Researcher: The target is a DUF2283 domain-containing protein.

Target sequence: MKITYDPEVDILRIIFSNVPIEESDEEKPGVIFDYDQSGNVVGLEITDASQRMDNPRRVEYSINEKSSFL

Starting nanobody: QVQLQESGGGLVQPGGSLRLSCAASGFTSDFAIMSWVRQAPGEGREWVSDILDIVGAKFYADSVKGRFTIARDNVKNTLYLLMDSLKSDDTAVYYCARHDFSTTSRPGSYDHWGQGTQVTVSS

Modelled complex:
Amino acid sequence: MKITYDPEVDILRIIFSNVPIEESDEEKPGVIFDYDQSGNVVGLEITDASQRMDNPRRVEYSINEKSSFL
Amino acid sequence: QVQLQESGGGLVQPGGSLRLSCAASGFTSDFAIMSWVRQAPGEGREWVSDILDIVGAKFYADSVKGRFTIARDNVKNTLYLLMDSLKSDDTAVYYCARHDFSTTSRPGSYDHWGQGTQVTVSS
Repeated sequence: MKITYDPEVDILRIIFSNVPIEESDEEKPGVIFDYDQSGNVVGLEITDASQRMDNPRRVEYSINEKSSFL
Repeated sequence: QVQLQESGGGLVQPGGSLRLSCAASGFTSDFAIMSWVRQAPGEGREWVSDILDIVGAKFYADSVKGRFTIARDNVKNTLYLLMDSLKSDDTAVYYCARHDFSTTSRPGSYDHWGQGTQVTVSS
């Protein structure tokens, strides 16, 4: 899993899989979901991330379970 | 198996505060949207707030922005809704809901729901 933040456009992007993106859709305001050909979520994009998070330049991440995305 | 159990509802006066809790178990906490959704008597369900678990990004309906705060305690596996400056229009059953990214369903549908907790703001 890779997380990138672009401060020029204030977008935080999460990449779960290197599988090519077939479709992207803004399913909720401020959240873009990237899908593969089978409809699986392979990435997320959060717009205006500084308004939705305490600090998009410092992301804390905890995994306590086995996830199909990892 | 995913289980969601809300608590913390009650009767409160206008201008009062409540903290709702949603105890959650049986899921991965990494790849989900956790939500609060409310339903007033005789009305449809109204989205209140989201948190995107993996990065802690928070989203609010305009009707509650500035008054409600969503939060998550990863140690206790508990979702909170901190409600301040309550109005009679906030009277509803409040549901905790979850959408897992690992399912084939699209966001905007919820894979799991709690039983709900009643919030009543009496004038």

Modeller: All structures and changes in binding here are predictions, not measurements.

Researcher: What does D53L do in CDR2, numbering sequentially along each chain?

Modeller: Computed binding goes up. The aspartate has no steady partner, whereas leucine packs against target L70, as binder A24, F27 and M34 now do. Removing the charge probably helps a hydrophobic cluster form around the target's C-terminal residue. This mutant becomes the parent sequence.

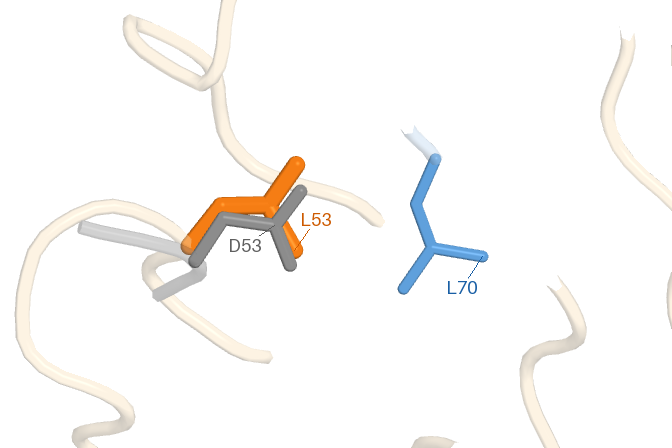
D53L beside target L70, with the old side chain gray, the new one orange and target residues blue. Each close-up shows one of several predicted models, with close polar atoms joined by dashes; the text follows the consensus of the predictions, so the two can differ.

Researcher: And L52W, next door?

Modeller: The calculation strongly disfavors it. Leucine rests against target strand residues L44 and I46, but with tryptophan no reliable complex emerges. The double ring is probably too bulky for that space.

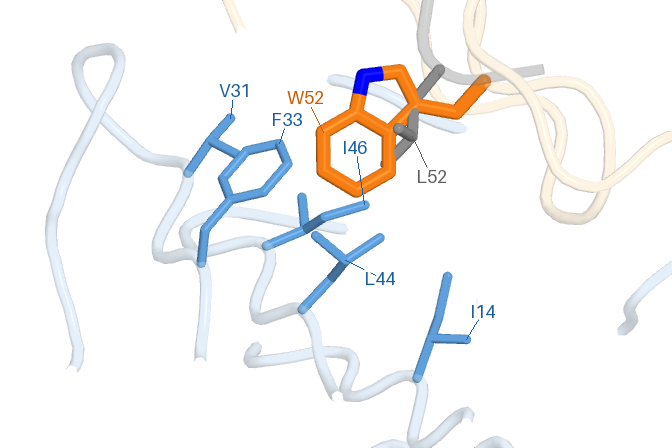
L52W with target I14, V31, F33, L44 and I46.

Researcher: What about L52I?

Modeller: Computed binding is about the same, so the parent sequence stays. Isoleucine keeps target I46 and trades L44 for V31, apparently a comparable hydrophobic fit. Elsewhere, binder V75 gains a backbone hydrogen bond to target N64, while some packing around target L70 disappears.

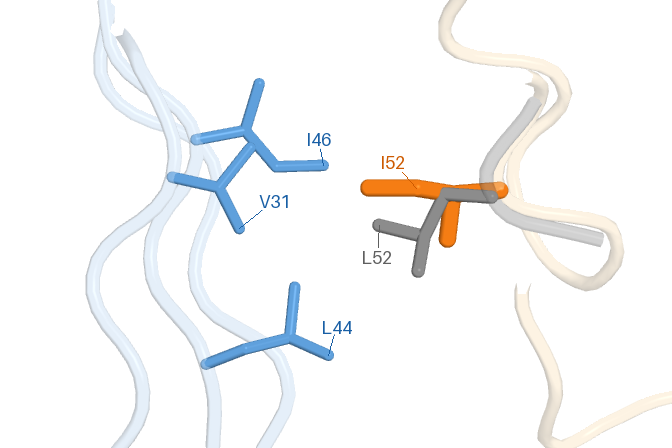
L52I with target V31, L44 and I46.

Researcher: How does F31S fare in CDR1?

Modeller: It leaves computed binding essentially level and is not kept. Phenylalanine only grazes target M1, and serine only grazes target F16, so the ring seems to contribute little.

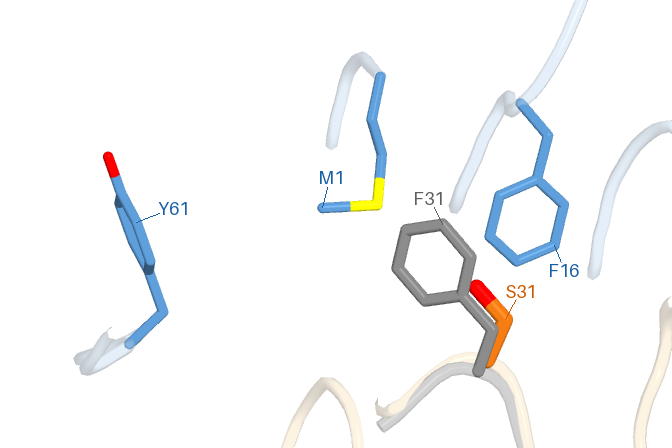
F31S with target M1, F16 and Y61.

Researcher: What happens with V55Q/R98V?

Modeller: This mutant is expected to be a weaker binder. In CDR2, valine touches target I14, M53 and V59; glutamine swaps V59 for L12, bringing a polar amide among nonpolar groups. In CDR3, R98V removes a hydrogen bond to the backbone of target L70. Either replacement could be responsible.

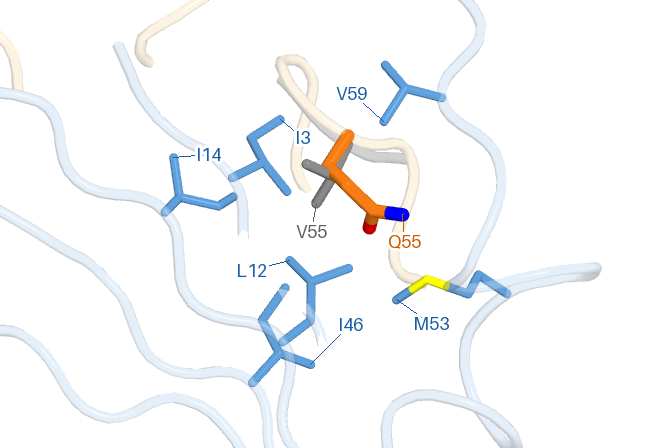
V55Q with target I3, L12, I14, I46, M53 and V59.

Researcher: And L52W/G56Q?

Modeller: Computed binding drops sharply. In the parent sequence, binder L52 meets target L44 and I46, and binder G56 brushes target R52 and M53; the mutant cannot be placed with confidence. L52W alone does similar damage, so this says little about glutamine.

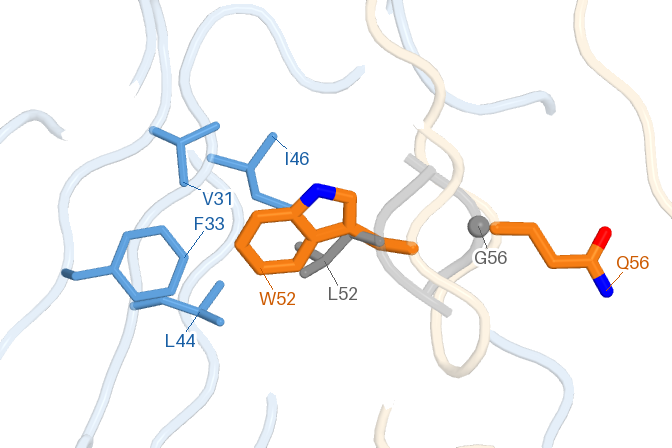
L52W/G56Q with target V31, F33, L44 and I46.

Researcher: What comes of F27G/F101R?

Modeller: It is heavily disfavored by the calculation, with no dependable binding arrangement. The CDR1 ring at 27 had covered target F69 and L70, and the CDR3 ring at 101 had met target F16, F33, V41 and L44. Neither glycine nor charged arginine seems suited to those nonpolar surfaces, though their effects are not separated.

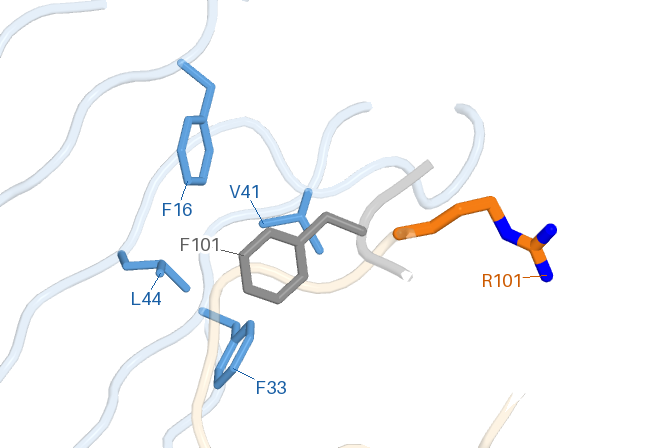
F101R laid onto the parent sequence's pose, with target F16, F33, V41 and L44.

Researcher: Does K58T change anything in CDR2?

Modeller: The calculation favors it. Threonine preserves lysine's backbone-to-backbone hydrogen bond with target R52 and adds another to that backbone, plausibly because its short side chain holds a hydroxyl close by. Binder I54 and F59 also pick up target F16 and I46, respectively. K58T joins the parent sequence.

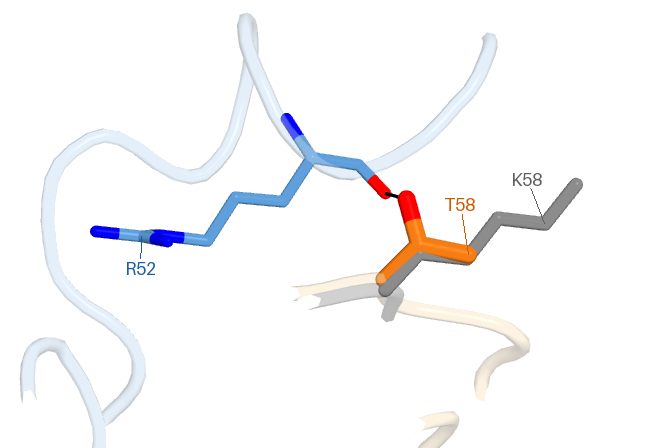
K58T with target R52.

Researcher: What about I33R in CDR1?

Modeller: A much weaker binder is expected. Isoleucine lies against target K28 and F33, whereas the arginine mutant has no convincing placement. A longer, positive side chain may crowd the site and repel that lysine.

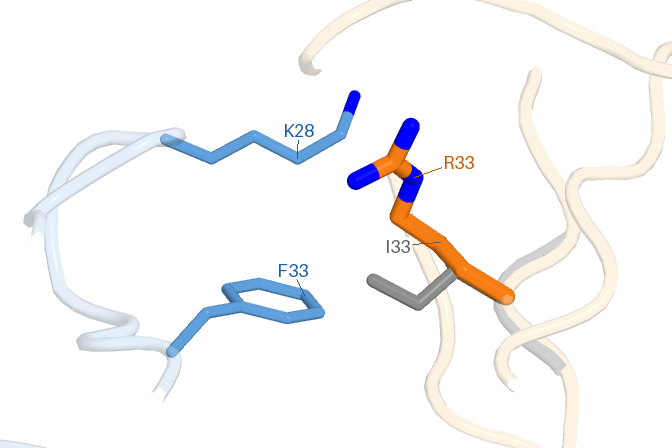
I33R laid onto the parent sequence's pose, with target K28 and F33.

Researcher: How does M34D/G56L compare?

Modeller: Computed binding goes down. Methionine in CDR1 contacts target L70, but aspartate finds no steady partner, and neighboring contacts with target F69 and L70 vanish. Leucine at 56, like glycine, merely skims target R52. Charge may disrupt the hydrophobic cluster, though losing glycine could also strain CDR2.

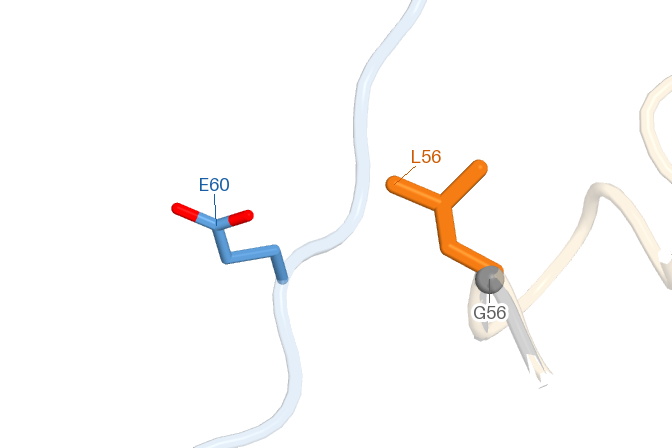
G56L with target E60.

Researcher: And V55S on its own?

Modeller: Computed binding falls steeply. Valine fits against target I14 and V59, while serine makes only glancing contact with target L12, I14, I46 and M53. A small polar group probably leaves this hydrophobic patch poorly filled.

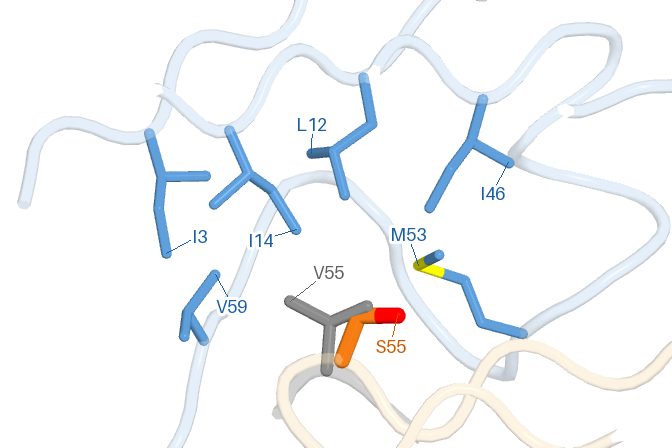
V55S with target I3, L12, I14, I46, M53 and V59.

Researcher: What does S29M do in CDR1?

Modeller: It is disfavored by the calculation. Serine lightly touches target F69 and L70, and methionine makes no lasting contact. Binder A24, F27 and D30 also lose contacts with those residues, including a backbone hydrogen bond, suggesting an indirect effect on how the loop holds the target's tail.

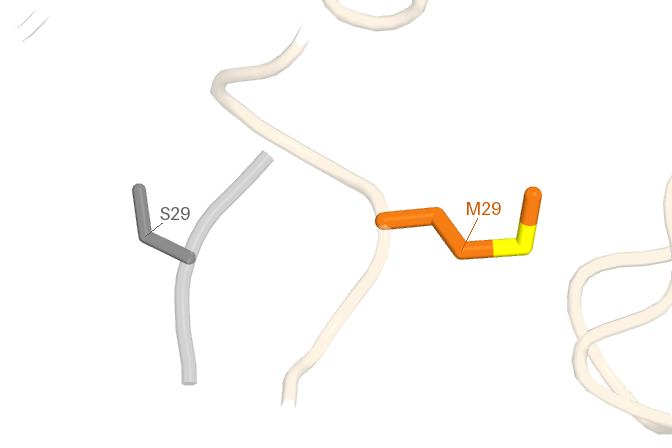
S29M, with the old binder laid onto the new pose and no target residue near enough to draw.

Researcher: What about L52I/P107G?

Modeller: This mutant is expected to be a stronger binder, and both replacements enter the parent sequence. Isoleucine again exchanges target L44 for V31. In CDR3, proline's packing against target E27, K28 and F33 gives way to a glycine backbone hydrogen bond with target Y35. Binder H99 gains contact with target F33, and binder R106 a salt bridge with target D25. Since L52I alone was neutral earlier, glycine's flexibility may be what helps, but P107G is not assessed separately.

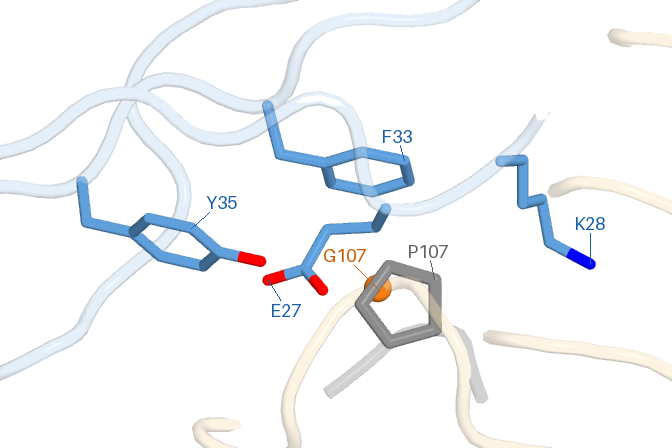
P107G with target E27, K28, F33 and Y35.

Researcher: How does I54F fare in CDR2?

Modeller: Computed binding declines. Phenylalanine retains isoleucine's contacts with target I14 and F16 and adds M1, so the contacts do not explain the decline.

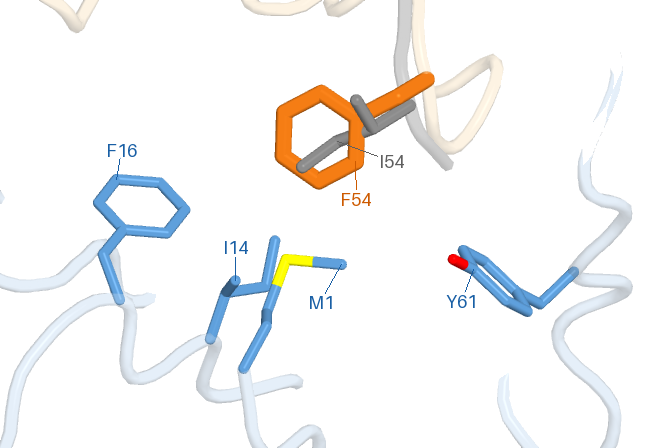
I54F with target M1, I14, F16 and Y61.

Researcher: And Y110D in CDR3?

Modeller: The calculation disfavors it by a wide margin. Tyrosine hydrogen-bonds to target K28; aspartate, despite its complementary charge, has no steady contact and is probably too short. Binder H99 and G107 also lose their hold on target F33 and Y35, respectively.

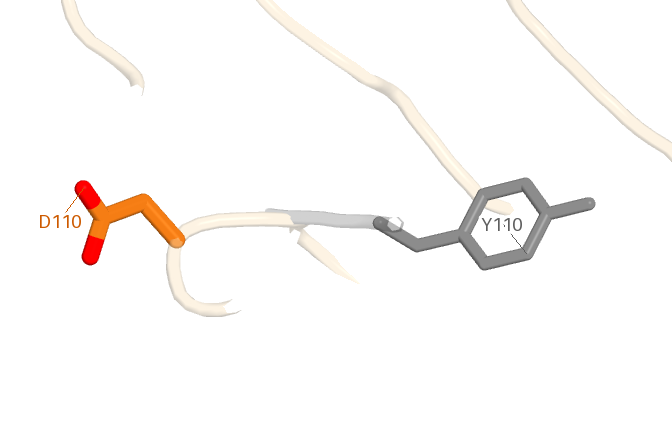
Y110D, with the old binder laid onto the new pose and no target residue near enough to draw.

Researcher: What happens with F27V?

Modeller: Expect a weaker binder. Phenylalanine reaches target L70, whereas the smaller valine apparently cannot. Binder A24 and D30 lose their packing against the target's tail as well.

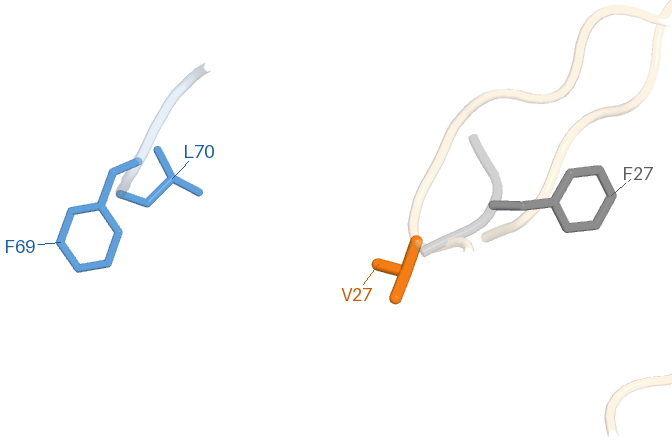
F27V with target F69 and L70.

Researcher: Which design is best overall?

Modeller: L52I/D53L/K58T/P107G, which has a confidently predicted interface and is expected to bind far more strongly than the start.

Its sequence: QVQLQESGGGLVQPGGSLRLSCAASGFTSDFAIMSWVRQAPGEGREWVSDIILIVGATFYADSVKGRFTIARDNVKNTLYLLMDSLKSDDTAVYYCARHDFSTTSRGGSYDHWGQGTQVTVSS

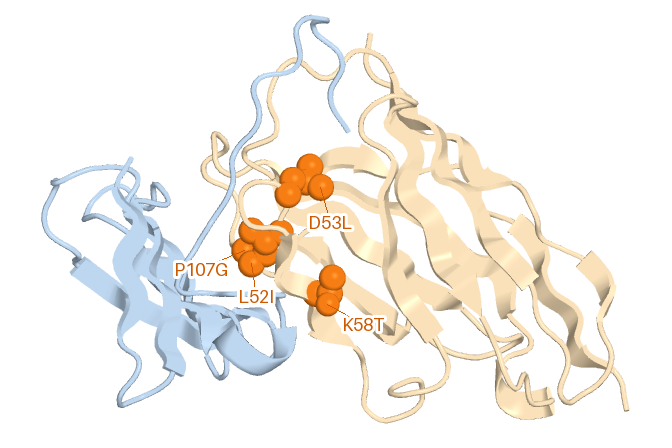
The whole final complex, with the target pale blue, the binder pale orange and side chains differing from the start as orange spheres.

Researcher: What does this target want from a binder?

Modeller: The predictions favor moderately sized hydrophobic side chains against the target's strands: binder I33, leucine or isoleucine at 52, I54 and V55, alongside the rings of F59 and F101. They also favor a nonpolar cradle for target L70, formed by binder A24, F27, M34 and L53.

Polar groups appear to need the right reach. In the favored design, binder T58 bonds to the backbone of target R52, binder G107 to target Y35, and binder Y110 to target K28. Binder D50 forms a salt bridge with that lysine, and binder R106 with target E23, D25 and E27, though neither is varied here.

The predictions argue against bulky rings at binder positions 52 and 54, arginine at 33, a polar group at 55, methionine at 29, and shortening the aromatic side chains at 27 and 110.